Interviewer: What is the target, and where does the binder sit?

Designer: It is a PadR family transcriptional regulator from Staphylococcus. A 92-residue minibinder is modelled against a helical surface and the strands beside it. Every structure and effect here comes from a computed prediction of the interface, with nothing measured.

Interviewer: The target sequence is: MDSKLERRMFLGFIYIHILHHANEHPIYGSWMMDELRTHGYAMSAGTLYPLLHRMEDESLLVSEKTVVAGKQRKNYTITPFGEKMLEKSHQKLKEIVGEI

The starting binder is: MKIKDKLTEEELEYIMDHAAIVKYGGDDEALEDLAEFLRKKGINADLSDDELADKIFRLAEFAAENLYKYDESEYDYIDAKILDKMDEIFNQ

Predicted structure:
Amino acid sequence: MDSKLERRMFLGFIYIHILHHANEHPIYGSWMMDELRTHGYAMSAGTLYPLLHRMEDESLLVSEKTVVAGKQRKNYTITPFGEKMLEKSHQKLKEIVGEI
Amino acid sequence: MKIKDKLTEEELEYIMDHAAIVKYGGDDEALEDLAEFLRKKGINADLSDDELADKIFRLAEFAAENLYKYDESEYDYIDAKILDKMDEIFNQ
Repeated sequence: MDSKLERRMFLGFIYIHILHHANEHPIYGSWMMDELRTHGYAMSAGTLYPLLHRMEDESLLVSEKTVVAGKQRKNYTITPFGEKMLEKSHQKLKEIVGEI
Repeated sequence: MKIKDKLTEEELEYIMDHAAIVKYGGDDEALEDLAEFLRKKGINADLSDDELADKIFRLAEFAAENLYKYDESEYDYIDAKILDKMDEIFNQ
């Protein structure tokens, strides 16, 4: 459903969405998939879950395993570095919106 | 017999999505579901979930690296390289 071009153009916005929500509360993959869908970003699990892991590798997020209904899953929260990058992203967005 | 000859495109997509959830989501339910699916298809049907998990991790890791490397890859990540890797992993 997502084209290769659209994904490349919107990846930065998807990062910002993830950071925004991880800053408000712990997030997990299925929740984030549903949330992105409400904003018109249809992402498969095969795309989103590796992205969350990459964001953890980049020190934007930190994860912990939790147990829900007897099964494990990862929850992600924002790091101090992720908060800094989210703030920078807000400033870049204000610049763009001010020009359009 | 190659894995793509045993499975529909929808079933291949199911495998790739669940492999990502298993590896990067740490999801035990997804592992159980994927292992049962593979066993029903006769793919490594004699292996336990734990024995399958290593193979599933290897597939997920390869797919994730492929997803971000090549401009020519489709976002569904099921190209010839992925199919060859699936055969390598599961037809050892």

What holds them together?

Designer: On the binder's first helix, Asp17, Ala20, Ile21 and Tyr24 cover target Ala45, Gly46, Tyr49, Pro50 and His53. Binder Glu32 pairs with target Lys71.

Interviewer: Rate the first mutant, D17T/G25E/D27Y: helps, hurts or neutral?

Designer: It is predicted to hurt, so the start remains the current lead. In the first helix, Asp17 and Gly25 originally hydrogen-bond to the backbones of target Gly46 and Lys74, while loop residue Asp27 grazes target Gln72. The mutant cannot be placed reliably, and no single substitution can be blamed.

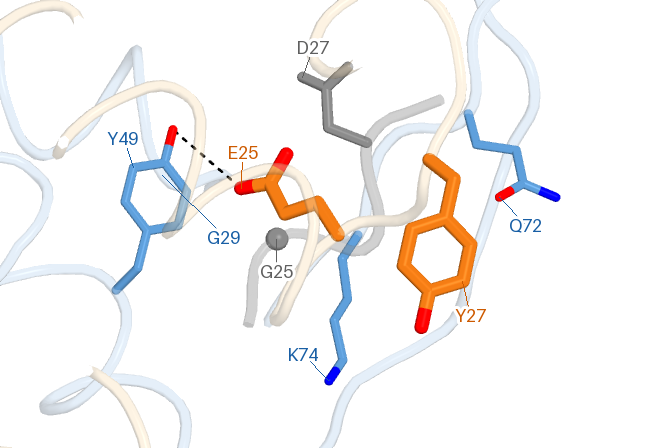
G25E and D27Y near target Gly29, Tyr49, Gln72 and Lys74, with old side chains gray, new ones orange and target residues blue. These views use one predicted model apiece and draw its polar contacts as dashes; a bond that most other predictions lack is treated as absent in the text.

Interviewer: Is K23N/D27H a favourable change?

Designer: No, the prediction is unfavourable. Lys23, in the first helix, has no lasting target contact, and Asp27 only a marginal one. The mutant's placement is uncertain, so contacts cannot explain the loss.

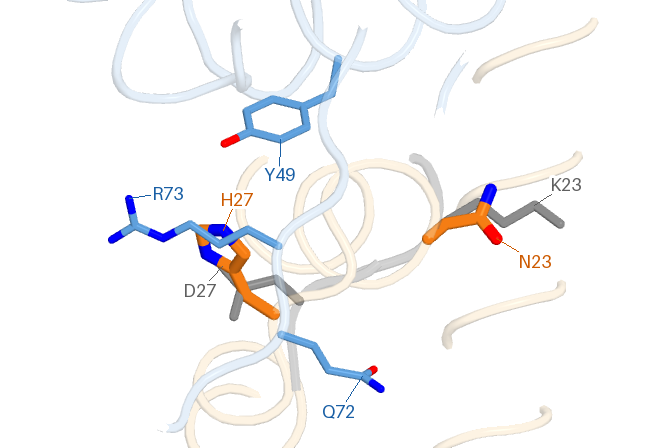
K23N and D27H near target Tyr49, Gln72 and Arg73.

Interviewer: Does Y75E improve affinity?

Designer: No, predicted affinity is about steady, and the start stays. In the fourth helix, Tyr75 skims target Lys4 and Arg7, whereas glutamate rests against Lys4. Binder Glu29 takes over the salt bridge to target Lys71, and binder Tyr24 and Gly25 lose backbone hydrogen bonds. Gains and losses may cancel.

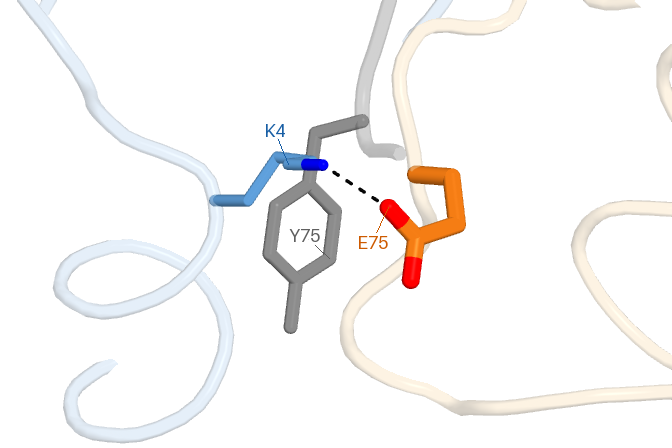
Y75E beside target Lys4, with the old binder overlaid on the new pose.

Interviewer: Does M16I/Y75K help, hurt or do neither?

Designer: It helps in the prediction and becomes the current lead. Either residue at first-helix position 16 just brushes target Gly46, Lys75 has no regular partner, and binder Leu67 leaves target Thr47. These contacts don't explain the gain, and neither substitution is tested alone.

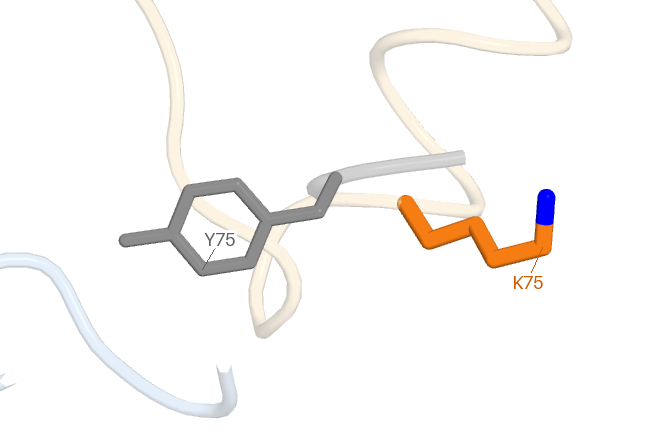
Y75K, with the old binder overlaid on the new pose and no target residue close enough to draw.

Interviewer: Would you call A64E/D71N favourable?

Designer: No, unfavourable as modelled. In the third helix, Glu64 keeps alanine's contact with target Pro50 and adds a salt bridge to target Arg54. Loop position 71 touches target Lys4 either way. Perhaps partly burying glutamate costs more than the bridge returns, though losing Asp71's charge could also matter.

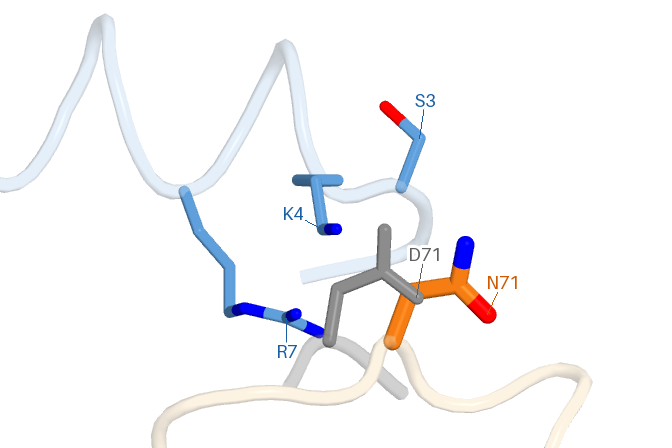
D71N near target Ser3, Lys4 and Arg7.

Interviewer: Does affinity rise with N66L?

Designer: Yes, predicted affinity improves, and Leu66 joins the current lead. Neither residue at this third-helix position holds a target contact. Leucine favours helices more than asparagine does, so it may steady the binder's fold.

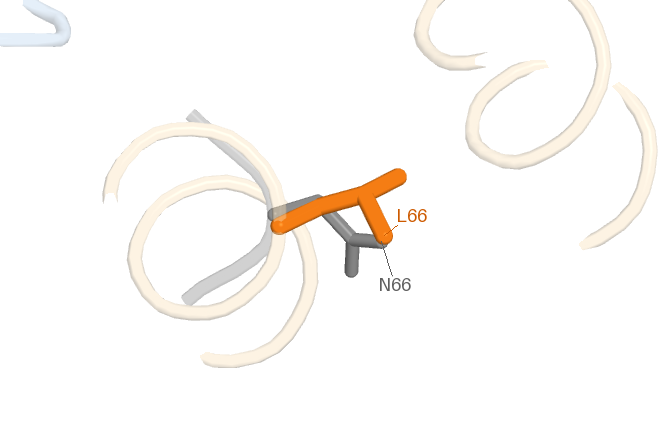
N66L, with no target residue close enough to draw.

Interviewer: How do you rate A64W?

Designer: It hurts predicted binding badly. Alanine sits against target Pro50, while tryptophan also reaches target Thr47, and binder Lys69 gains a backbone hydrogen bond to target Lys4. Together with the glutamate mutant, this suggests the helices fit best with a small residue here.

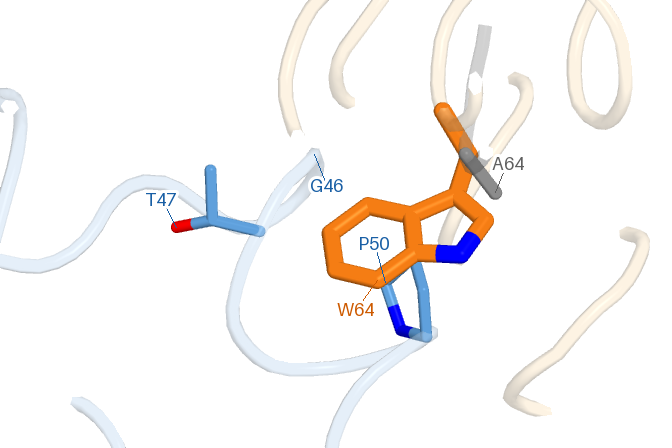
A64W against target Gly46, Thr47 and Pro50.

Interviewer: Is D17N favourable for binding?

Designer: It is predicted to be neutral, so Asp17 stays. Both side chains lie against target Ala45 and hydrogen-bond to the backbone of target Gly46, which binder Leu67 now touches too. Shape and hydrogen bonding seem to matter more here than charge.

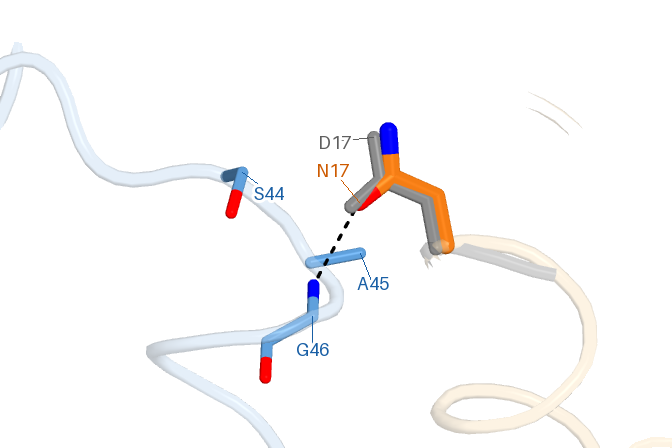
D17N beside target Ser44, Ala45 and Gly46.

Interviewer: Does D33E improve affinity?

Designer: Yes, computed affinity improves, and it is carried forward. Neither residue at this second-helix position engages the target. Elsewhere, binder Glu65 gains a salt bridge to target Arg54, and binder Leu67 and Tyr68 meet target Gly46 and Leu11. Glutamate's greater helix preference may help indirectly.

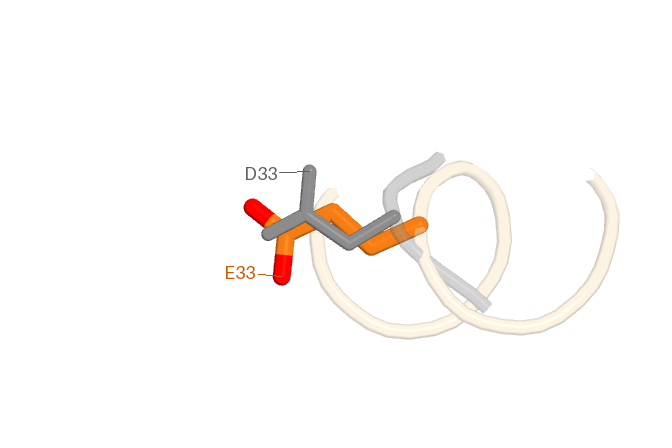
D33E, with no target residue near enough to show.

Interviewer: Rate Y24L/E74S: helps, hurts or neutral?

Designer: It hurts, by the prediction. Leu24 retains tyrosine's contacts with target Tyr49, Pro50 and His53, but the binder's loop position 74 lets go of target Ser3. The binder shifts, gaining bonds along the target's strands while its Ala20 and Ala64 leave target Pro50. A ring may fill that patch better, though the two substitutions aren't separated.

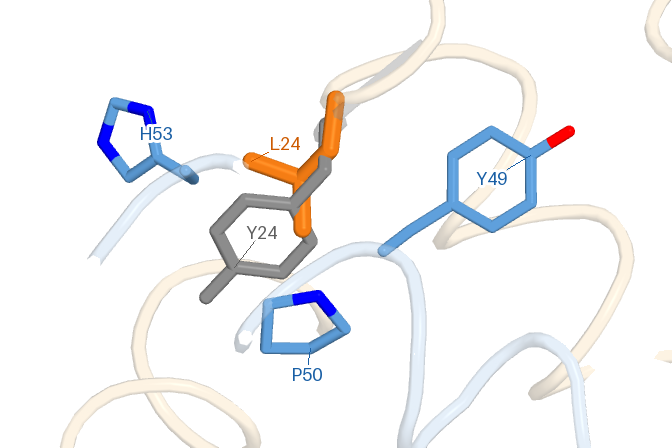
Y24L against target Tyr49, Pro50 and His53.

Interviewer: Is G26Y/D71Y a favourable change?

Designer: No, it is predicted to be unfavourable. Both lie in binder loops. Gly26 grazes target Gln72, whereas Tyr26 leans on target Lys65 and Lys74. Tyr71 removes a like-charge pairing with target Glu6, keeps target Arg7, and adds target Met43 and Thr47. However, binder Leu67 and Tyr70 lose their holds on target Arg7 and Lys4, so the added bulk may disturb its neighbours.

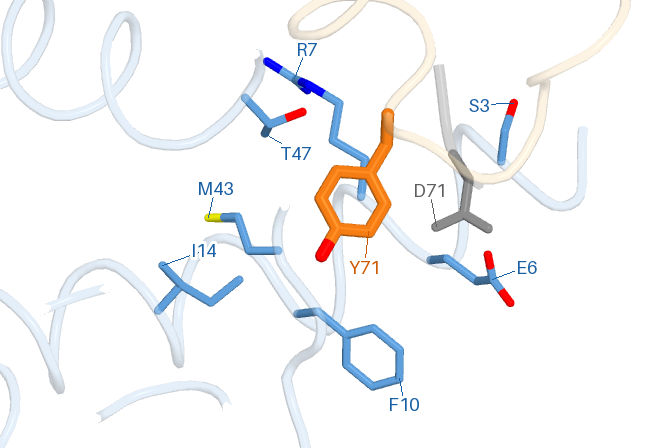
D71Y among target Glu6, Arg7, Phe10, Ile14, Met43 and Thr47.

Interviewer: Does Y24F/G26E/D76E raise affinity?

Designer: Yes, predicted affinity improves, making this the current lead. Phe24 preserves tyrosine's contacts, and fourth-helix position 76 still has none that last. Glu26 forms salt bridges with target Lys65 and Lys74, plus a backbone hydrogen bond to target Gln72. The binder shifts, its Gly25 and Asp28 gaining backbone bonds to the strand as its Ala20 and Ala64 leave target Pro50. An acid between two lysines plausibly helps, but its contribution isn't isolated.

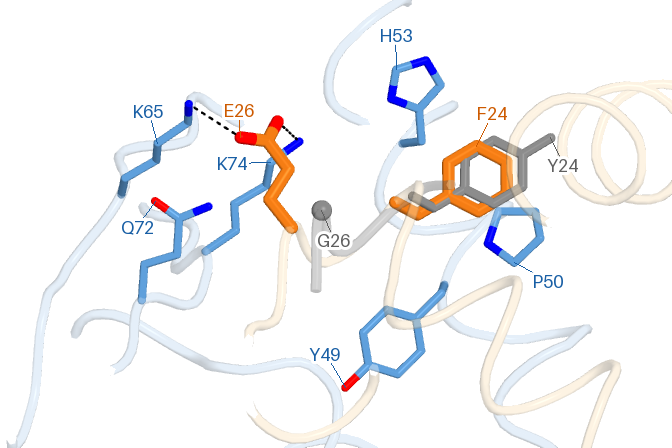
Y24F and G26E with target Tyr49, Pro50, His53, Lys65, Gln72 and Lys74.

Interviewer: Does E72W help or hurt?

Designer: It hurts greatly in the prediction. The binder's loop residue Glu72 touches target Arg7 and hydrogen-bonds to target Thr47. Tryptophan spreads across both, plus target Leu11, Ile14 and Met43, but binder Phe24, Gly25 and Glu26 all lose backbone hydrogen bonds. Fitting the ring seems to pull the binder off the target's strand.

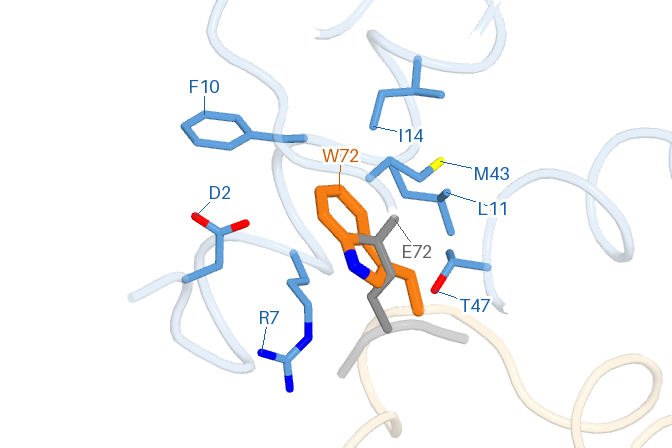
E72W near target Arg7, Leu11, Ile14, Met43 and Thr47, with the old binder overlaid on the new pose.

Interviewer: Is D17E/E26D favourable?

Designer: No, the computed effect is unfavourable. Asp26 keeps both salt bridges to the target's lysines. Glu17 still touches target Ala45 but loses the hydrogen bond to target Gly46. That makes its extra length the likelier cause, although both changed together.

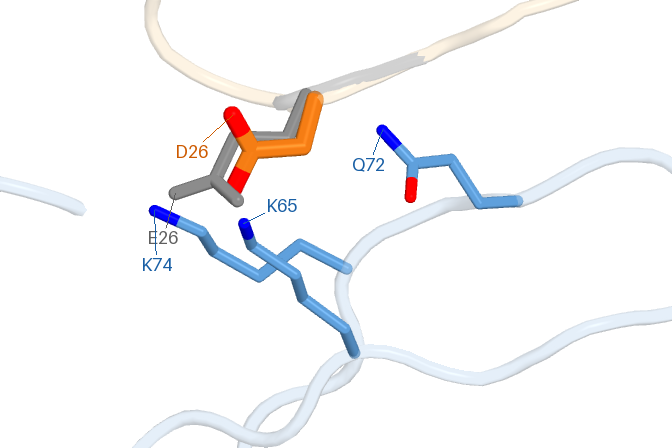
E26D beside target Lys65, Gln72 and Lys74.

Interviewer: Does E33K/E36K/E72P improve affinity?

Designer: No, predicted affinity drops sharply. Second-helix positions 33 and 36 have no stable target contact before or after. Pro72 loses the hydrogen bond to target Thr47 and only skims it and target Arg7. Proline may also distort the loop, and the added positive charge may suit this basic site poorly.

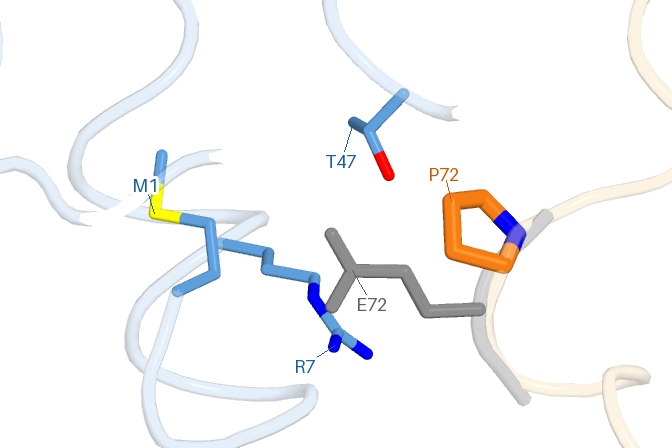
E72P near target Met1, Arg7 and Thr47.

Interviewer: How does E32Q rate?

Designer: It is expected to hurt. Glu32, in the second helix, forms a salt bridge with target Lys71, whereas glutamine holds no contact. Binder Asp28 also loses its grip on target Lys71 and Gln72. Since the two side chains are similar in size, charge probably makes the difference.

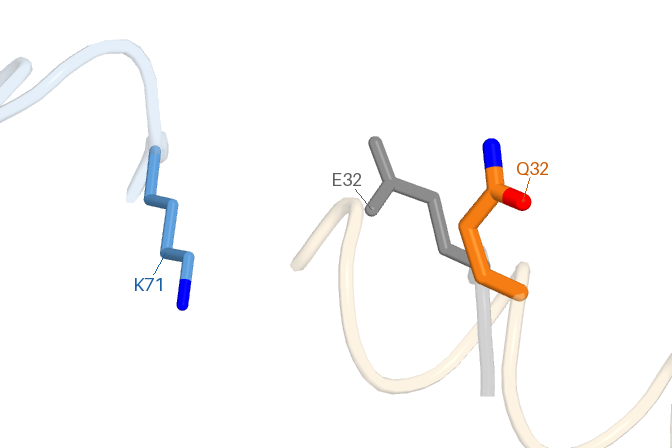
E32Q beside target Lys71.

Interviewer: Which design ranks highest overall?

Designer: The one carrying M16I/Y24F/G26E/D33E/N66L/Y75K/D76E. It is predicted to bind far better than the start, with a confidently modelled interface.

Its sequence is: MKIKDKLTEEELEYIIDHAAIVKFGEDDEALEELAEFLRKKGINADLSDDELADKIFRLAEFAAELLYKYDESEKEYIDAKILDKMDEIFNQ

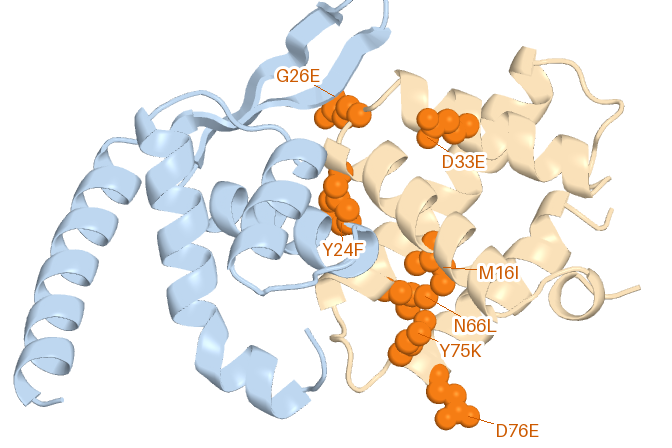
The final complex, with the target pale blue, the binder pale orange and side chains that differ from the start as orange spheres.

Interviewer: What does this target want from a binder?

Designer: On the helical face, the predictions favour a short hydrogen-bonding side chain, aspartate or asparagine, at binder position 17, facing target Gly46. Binder Ile21 and an aromatic residue at 24 cover the patch around target Tyr49, and binder Tyr68 meets target His53, Arg54 and Asp57.

Along the strands, they favour acids at binder positions 26 and 32, facing target Lys65, Lys74 and Lys71, with backbone hydrogen bonds from binder residues 24, 25, 26 and 28. They also favour keeping binder Glu72 against target Arg7 and Thr47, and helix-friendly residues at binder positions 33 and 66.

They argue against tryptophan at binder positions 64 and 72 and against neutralising Glu32. Less certainly, they discourage lengthening Asp17, putting proline at 72 or adding lysines to the second helix. Extra contacts in one place may not repay the backbone bonds they cost elsewhere.